# Supplementary Note: Residue Swaps in a Minibinder Against *Sphingomonas* Glutathione S-Transferase

The target was glutathione S-transferase from *Sphingomonas*; the sequence shown may be one domain of it.

Target sequence: MLDDAQVLTEGPAILQYLADLRPKYGLAPENGSLERVRLQEWLNFITAEIHAGSSPLFDKSLPTAVQETVKAKLFRRLDIVEARLADADYLMGKRFTVADVYLFTVLGWMRFFSIGLDRWPSLPGYMRRVAERPSVSAALAREQEIAPVAE

Starting binder, 93 residues: GLTPVLRIRLRETGEELALAEADDGPVVVVISDDDGRVALEIEPDDPHALYLAFLAVFGDPDDEEDREDLLRLMDALYRAVGDRFREFLRRFR

Co-folded model of the target and the binder:
């Protein structure tokens, strides 16, 4: 039927749908498992605390005091990420998942907000580890070829 | 409505991927297979959407033509989302 397409919204839901289209890549634990719920905890944390938590910083007209308040809360959330990544290669442990895709993307914004990742000792190594994965490296190289959008 | 921008069909799986967009509307990726059609609406205020399609589009296919077709779709998606993101930033409150 022409009108029977099912519409999906929300990044965390879309990421899980895409992961399940290609199960052989292991980008999400099996649906219905406790491990999938742990992935969902990370996806919810990233969207609510880091993605939404940093979005006011796109508005450069905010008073300095407001910007500093937003950054202080964001830094505490990044402390939680640091604590996890000091102990593991990826958010879910040894396996790269769509939670790392999302985290890598939003951590990439920190330079736009003038936030250096050196404050969190494990984050620079994590960003390099993700960036060096073949699929991510290919995507980043392609973005450079098509003149990525300045933000 | 929506105007198709680019459509590809993967030889390895038979899946069809289509990018569609409308002025001032969302960027939509439609994935079609034997089980039906799913439309992924990518909002312009969600900049990580540039990377969301990466996993579906750039699945590292063994077929070289599928890989090239996926790269074309990825480029078109990246540009369409980037244009909407710049418009979102201009309207930021």
């Amino acid at each position: 039927m022409l009108d029977d397409a099912q519409v999906l919204t929300e990044g965390p839901a879309i990421l899980q749908y895409l992961a399940d289209l290609r199960p052989k890549y292991g980008l999400a634990p099996e649906n219905g498992s406790l491990e999938r719920v742990r992935l969902q905890e990370w996806l919810n944390f990233i969207t609510a605390e880091i993605h939404a938590g940093s979005s006011p910083l796109f508005d450069k007209s905010l008073p300095t005091a407001v910007q500093e308040t937003v950054k202080a809360k964001l830094f505490r959330r990044l402390d939680i990420v640091e604590a996890r990544l000091a102990d593991a290669d990826y958010l879910m442990g040894k396996r790269f998942t769509v939670a790392d895709v999302y985290l890598f993307t939003v951590l990439g914004w920190m330079r736009f907000f003038s936030i250096g990742l050196d404050r969190w000792p494990s984050l620079p190594g994590y960003m390099r580890r993700v960036a060096e994965r073949p699929s991510v490296s290919a995507a980043l190289a392609r973005e450079q070829e098509i003149a990525p959008v300045a933000e | 409505g929506l105007t198709p921008v680019l459509r590809i069909r993967l030889r390895e799986t038979g899946e069809e991927l289509a990018l569609a967009e409308a002025d001032d509307g969302p960027v939509v990726v439609v994935i079609s297979d034997d089980d039906g059609r799913v439309a992924l609406e990518i909002e312009p205020d969600d900049p990580h959407a540039l990377y969301l399609a990466f996993l579906a589009v750039f699945g590292d296919p063994d077929d070289e033509e599928d890989r090239e077709d996926l790269l074309r779709l990825m480029d078109a998606l990246y540009r369409a989302v980037g244009d909407r993101f710049r418009e979102f930033l201009r309207r930021f409150r």

Every structure and every outcome below was computed from a model's own judgment of the interface, and nothing was measured in a laboratory.

## 1. A39->K and Y78->V

Candidate 1 placed A39->K and Y78->V together in the starting binder, the first running best. Predicted affinity class for the pair: severely compromised. A39 lay in strand 4 of the binder, where its backbone formed H-bonds with target Q6 and L8 and its small side chain rested against target V7. Y78, in helix 2, leaned on target E143 and I146. With both swaps the model gave no trustworthy placement, so the new contacts are unknown. Lysine may have been too long and too charged for the space beside V7, but the two swaps were not separated. The starting binder remained the running best.

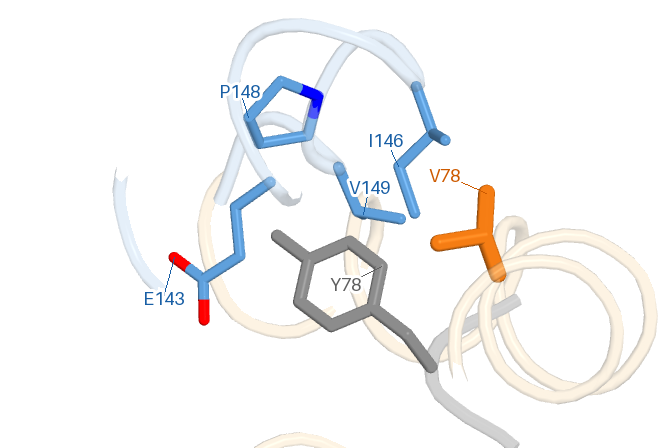
Close-up of Y78->V laid onto the earlier design's pose, with the old side chain in gray, the new one in orange and target residues E143, I146, P148 and V149 in blue. Here and below, any dashes link polar atoms that lie close in one sampled model; only those that persist from model to model count as bonds in the text.

## 2. L10->I and L40->Q

Candidate 2 carried L10->I and L40->Q. In the model, this pair rendered the binder far less sticky toward the target. L10, in strand 1, had only a marginal contact with target R22. L40, in strand 4, was much more engaged, its side chain set among target L8, I14, Y17 and L18. No reliable pose came back for the variant, so its contacts cannot be described. The likelier problem was L40->Q, since glutamine puts a polar amide among mostly hydrophobic neighbors, although L10->I was not tested apart from it. The candidate was set aside.

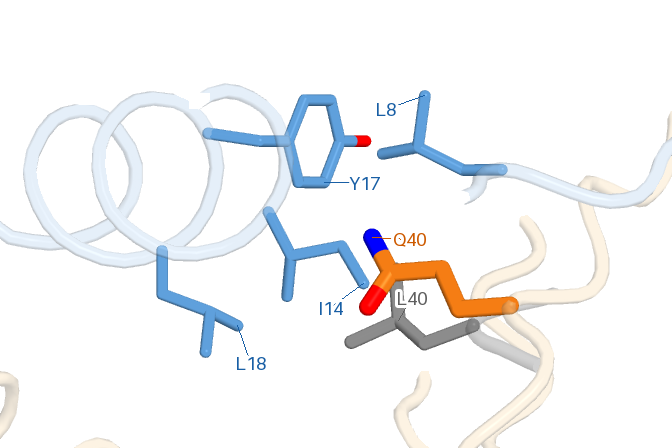
Close-up of L40->Q with target residues L8, I14, Y17 and L18.

## 3. E15->D and V38->N

Candidate 3 combined E15->D with V38->N. When the two were introduced into the running best, predicted binding to the target declined sharply. E15, in strand 2, had formed a salt bridge, a pairing of opposite charges, with target R22. V38, in strand 4, had rested against target L8 and Y17. The variant's pose was too uncertain to read. Aspartate keeps the negative charge on a shorter side chain, whereas asparagine replaces a hydrophobic side chain with a polar one, which may have suited L8 poorly. The share of each swap is unknown, and neither was carried forward.

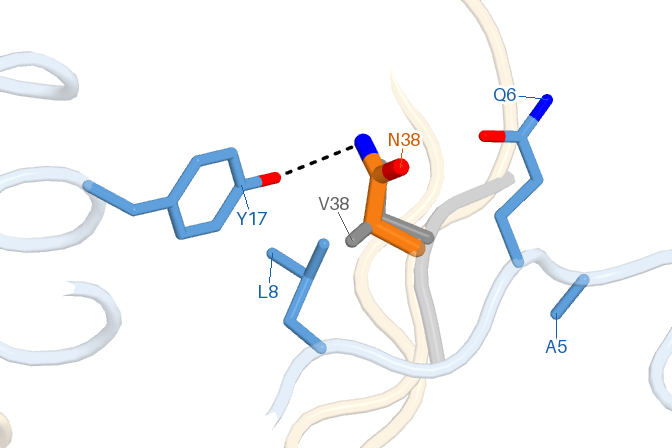
Close-up of V38->N with target residues A5, Q6, L8 and Y17.

## 4. R37->H and L89->V

Candidate 4 paired R37->H with L89->V. Predicted affinity class for the pair: essentially unaltered. R37, in strand 4, had touched target A5 and formed a backbone-to-backbone H-bond with target Q6. H37 kept both and added contact with target M1. L89, in helix 2, had met target F58 and E151; the shorter V89 kept F58 only. Elsewhere, binder F54 gained contact with target L18. The retained backbone pairing may help explain the small effect, since it does not depend directly on the side chain. The starting binder stayed the running best.

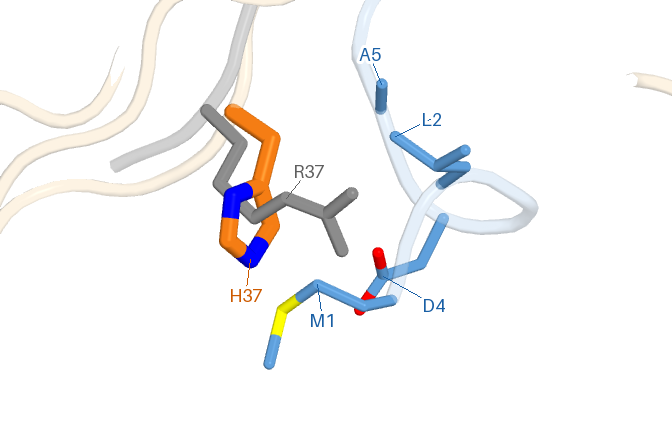
Close-up of R37->H with target residues M1, L2, D4 and A5.

## 5. G36->E and D46->E

Candidate 5 introduced G36->E and D46->E. In the model, the pair rendered the binder stickier toward the target. G36, in strand 4, had no steady target contact, and E36 gained only a marginal one with target Q6. D46, in a loop, had grazed target G11 and H51; E46 settled firmly against H51. Glutamate has the same charge as aspartate but a longer side chain, which may have helped it reach. R37 also gained contact with target D4, and F54 with target L18, while H48 lost target T105. The benefit cannot be assigned to either swap. Both were carried forward in the new running best.

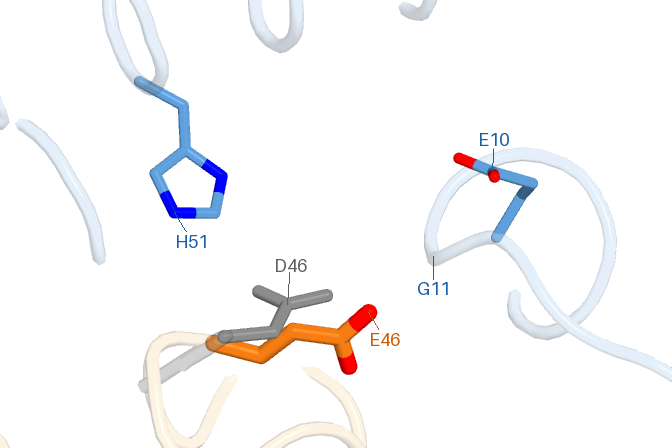
Close-up of D46->E with target residues E10, G11 and H51.

## 6. R37->K and D45->P

Candidate 6 tried R37->K and D45->P. When they were introduced into the running best, predicted binding to the target declined. The side chain of R37 now formed an H-bond to the backbone of target M1 and a salt bridge with target D4, alongside the backbone pairing with Q6. K37 kept all three. D45, in a loop, had made an H-bond through its own backbone to target H51. P45 lost that bond, though it rested against H51 and W109. Proline's limited capacity for backbone H-bonds may have contributed, but the swaps were tested together. Neither was kept.

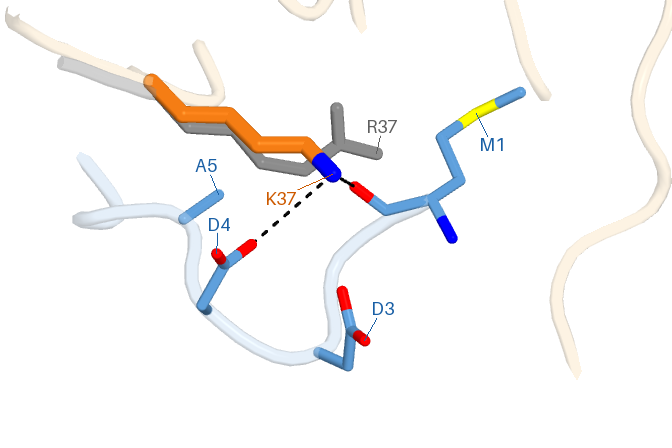
Close-up of R37->K with target residues M1, D3, D4 and A5.

## 7. D33->T and H48->R

Candidate 7 combined D33->T with H48->R. Predicted affinity class for the pair: compromised. D33, in a loop, had no steady target contact, and neither did T33. H48, in helix 1, had only marginal contact with target T105 and E143. R48 lay more firmly against T105 and formed a salt bridge with E143, as its positive charge allows. Binder V30 also gained target L2, I31 gained L21, and E36 gained an H-bond to Y17. The contacts therefore do not explain the decline. The running best was unchanged.

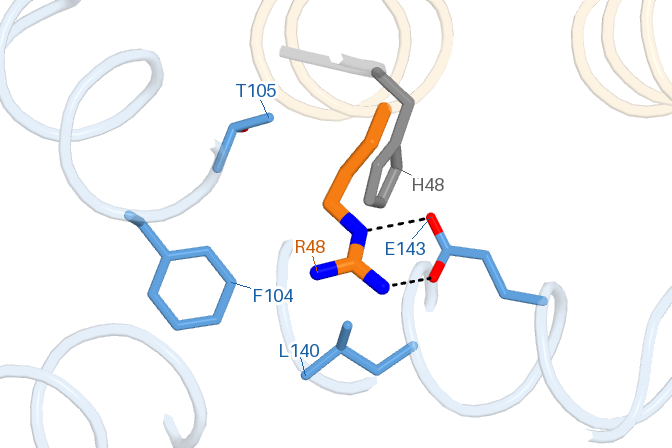
Close-up of H48->R with target residues F104, T105, L140 and E143.

## 8. E41->R and H48->R

Candidate 8 joined E41->R to H48->R. In the model, the pair rendered the binder less sticky toward the target. E41, in strand 4, had touched target V7 and T9 and paired through its backbone with L8. R41 kept T9 and L8 but lost V7. R48 again met T105 and formed the salt bridge with E143, yet also came near target R111. Repulsion between those like charges may have been one cost. Farther away, R37 lost target D4, A49 lost Y102 and L50 lost I14, so the cause remains uncertain. Neither swap was carried forward.

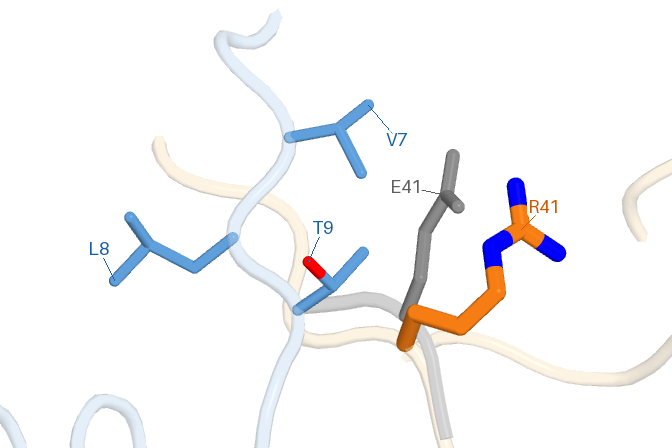
Close-up of E41->R with target residues V7, L8 and T9.

## 9. H48->R and G82->H

Candidate 9 set H48->R beside G82->H. When they were introduced into the running best, predicted binding to the target held steady. R48 rested against target T105 and formed salt bridges with both E143 and E151. G82, in helix 2, had no side chain to offer and no steady contact; H82 reached target A147 and V149. D45 also gained contact with target W109. The contacts do not show why these additions brought no predicted gain. The running best stayed as it was.

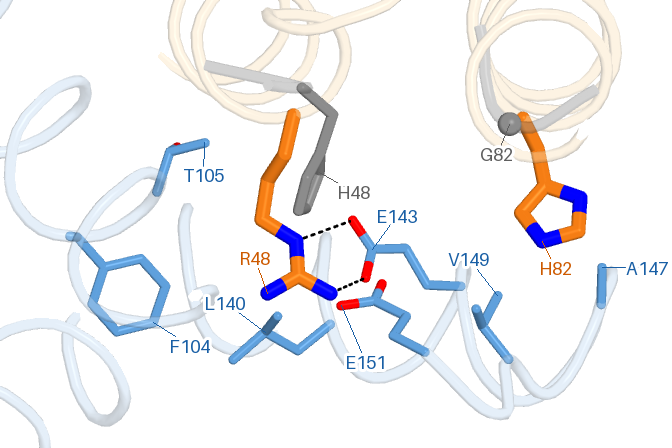
Close-up of H48->R and G82->H with target residues F104, T105, L140, E143, A147, V149 and E151.

## 10. G82->H and F85->W

Candidate 10 carried G82->H and F85->W. Predicted affinity class for the pair: about unaltered. H82 again touched target A147, where G82 had no steady contact. F85, also in helix 2, had rested against target F58 and W109, and W85 kept both. One large aromatic side chain had replaced another, which may be why so little changed there. Elsewhere, binder P4 and V30 each gained contact with target L2. Neither swap was carried forward.

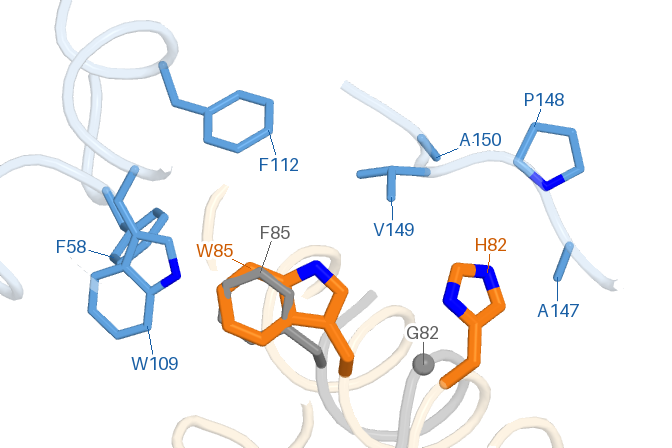
Close-up of F85->W and G82->H with target residues F58, W109, F112, A147, P148, V149 and A150.

## 11. V30->G and Y51->F

Candidate 11 combined V30->G with Y51->F. In the model, the pair rendered the binder less sticky toward the target. V30, in strand 3, had rested against target M1; G30 left only marginal contact with M1 and L2. Y51, in helix 1, had lain against target E143, while F51, lacking the hydroxyl, met A139 instead. R37 also lost contact with D4. The loss of valine's hydrophobic side chain is one plausible cost, but the pair was not separated. The running best was retained.

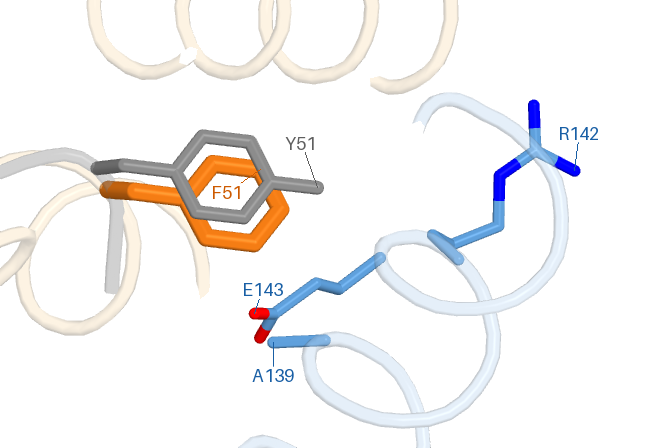
Close-up of Y51->F with target residues A139, R142 and E143.

## 12. Y51->R and D75->S

Candidate 12 made the swaps Y51->R and D75->S. When they were introduced into the running best, predicted binding to the target declined. R51 kept the contact with target E143 and added a salt bridge to it. D75, in helix 2, had formed a salt bridge with target R142 and touched I146; S75 had only marginal contact with either. Serine carries no charge to pair with R142, which may have outweighed the new bridge at position 51. The two effects were not isolated, and neither swap was kept.

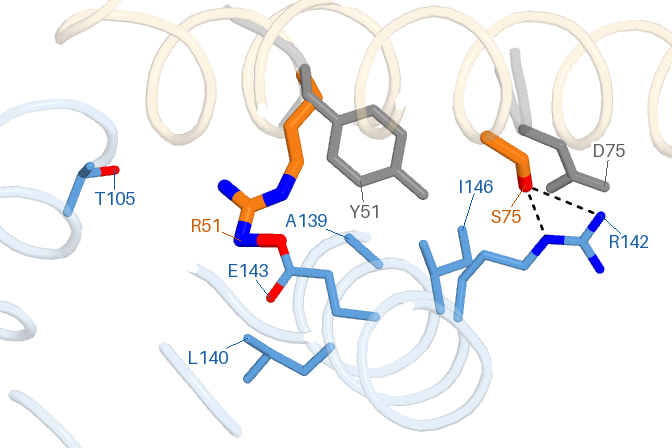
Close-up of Y51->R and D75->S with target residues T105, A139, L140, R142, E143 and I146.

## 13. R37->K and H48->R

Candidate 13 brought together R37->K and H48->R. Predicted affinity class for the pair: roughly unaltered. K37 kept the H-bond to the backbone of target M1, the salt bridge with D4 and the backbone pairing with Q6. R48 touched T105 and formed its salt bridge with E143. Lysine and arginine are both positively charged, which may explain why position 37 tolerated the exchange. This also hints that D45->P was the costlier part of candidate 6, though it does not prove it. The running best did not change.

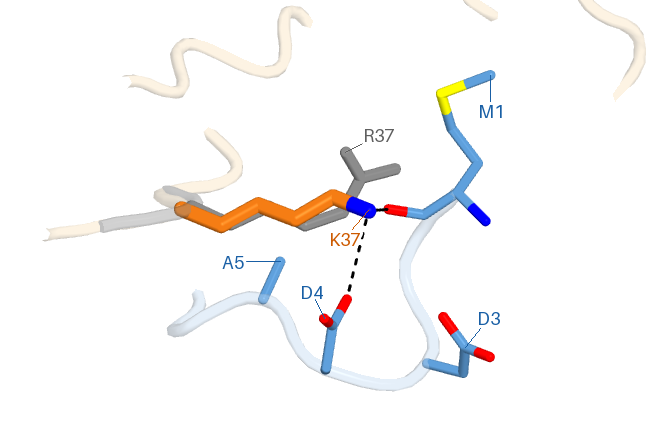
Close-up of R37->K with target residues M1, D3, D4 and A5.

## 14. R37->H and V38->H

Candidate 14 placed R37->H next to V38->H. In the model, the pair rendered the binder far less sticky toward the target. H37 kept target A5 and the backbone pairing with Q6 but lost the H-bond to M1 and the salt bridge with D4. H38 gained an H-bond to target Y17 and contact with Q6, yet gave up V38's contact with L8. A polar ring may be a poor substitute for valine beside L8, as asparagine may have been in candidate 3. Both swaps were dropped.

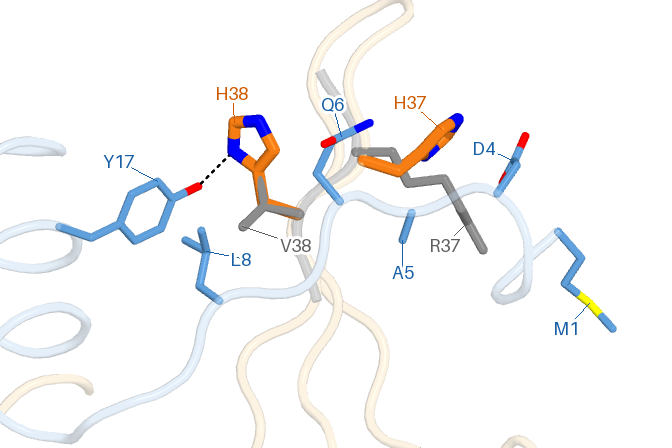
Close-up of R37->H and V38->H with target residues M1, D4, A5, Q6, L8 and Y17.

## 15. L55->I and A56->M

Candidate 15 introduced L55->I and A56->M, neighbors in helix 1. When they were introduced into the running best, predicted binding to the target improved. L55 had rested against target A139, and I55 did the same. A56 had only grazed target Y25, L27 and S135, whereas M56 reached L27, F96, V101 and V136. Methionine's longer, hydrophobic side chain probably suited that largely nonpolar group, though L55->I was never tested alone. Both swaps joined the running best.

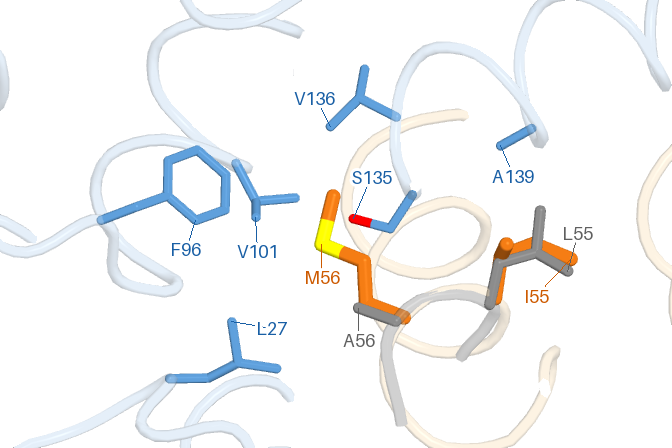
Close-up of A56->M and L55->I with target residues L27, F96, V101, S135, V136 and A139.

## 16. E41->R and G82->H

Candidate 16 paired E41->R with G82->H. Predicted affinity class for the pair: improved. R41 kept its backbone pairing with target L8 and its contact with T9, but lost V7. H82 made no steady contact this time. Elsewhere, the backbone of binder L2 gained an H-bond to target D3, and V30 reached target Y17 and L21, while A49 lost T105 and L50 lost L15. These mixed changes do not clearly explain the gain. Both swaps were carried forward.

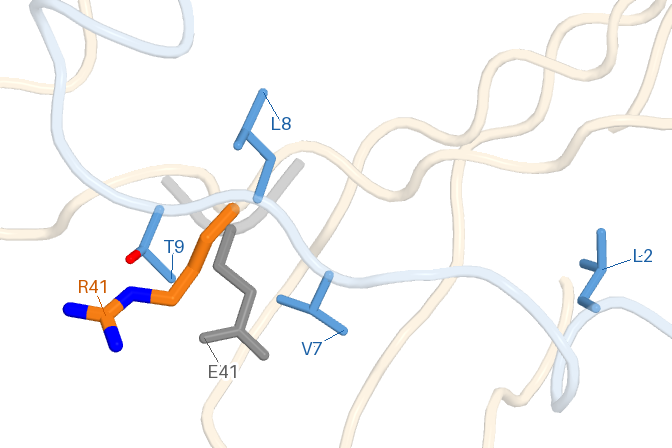
Close-up of E41->R with target residues L2, V7, L8 and T9.

## Final design

Candidate 16 was the overall best, and was predicted to bind far better than the starting binder. It carried G36->E, E41->R, D46->E, L55->I, A56->M and G82->H.

Final binder: GLTPVLRIRLRETGEELALAEADDGPVVVVISDDDERVALRIEPDEPHALYLAFIMVFGDPDDEEDREDLLRLMDALYRAVHDRFREFLRRFR

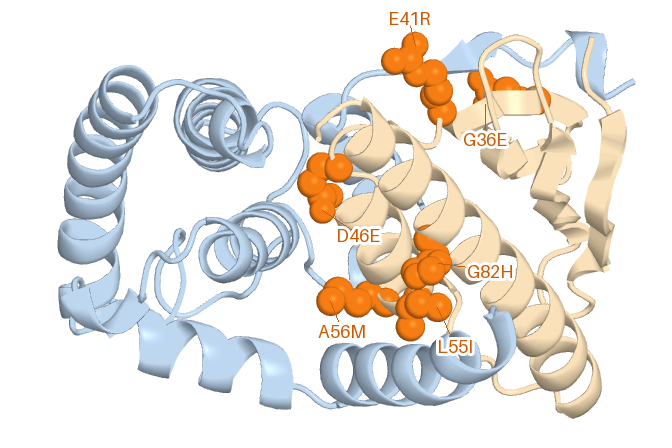
The whole final complex, with the target in pale blue, the binder in pale orange and the side chains that differ from the start as orange spheres.

## What this target wants from a binder

The predictions favor a binder strand that pairs, backbone to backbone, with target residues 6 to 8. Within it, they favor hydrophobic side chains at positions 38 and 40, facing L8 and Y17, with L40 also reaching I14 and L18. Polar replacements at either position accompanied large predicted losses, always with a second swap present. A small residue at 39 is the safer choice. Position 37 tolerated lysine in one pairing and histidine in another, so arginine is reasonable there but not clearly essential.

On helix 1, the predictions favor a long hydrophobic side chain at 56, near L27, F96, V101 and V136. Tyrosine at 51 is worth keeping, since both replacements came with declines, though never alone. Arginine at 48 gained a salt bridge with E143 in all four attempts without a predicted improvement: an added contact is not necessarily an added benefit.

On helix 2, the predictions favor an acidic residue at 75 to pair with R142, and a large aromatic at 85 against F58 and W109. Histidine at 82 appears tolerated, but its own value is unproven. Arginine at 41 accompanied both a decline and a gain, so it seems to depend on its partners.

In the loops, glutamate at 46 is favored for its contact with H51, while proline at 45 and glycine at 30 are best avoided, with the caution that each was tested only in a pair.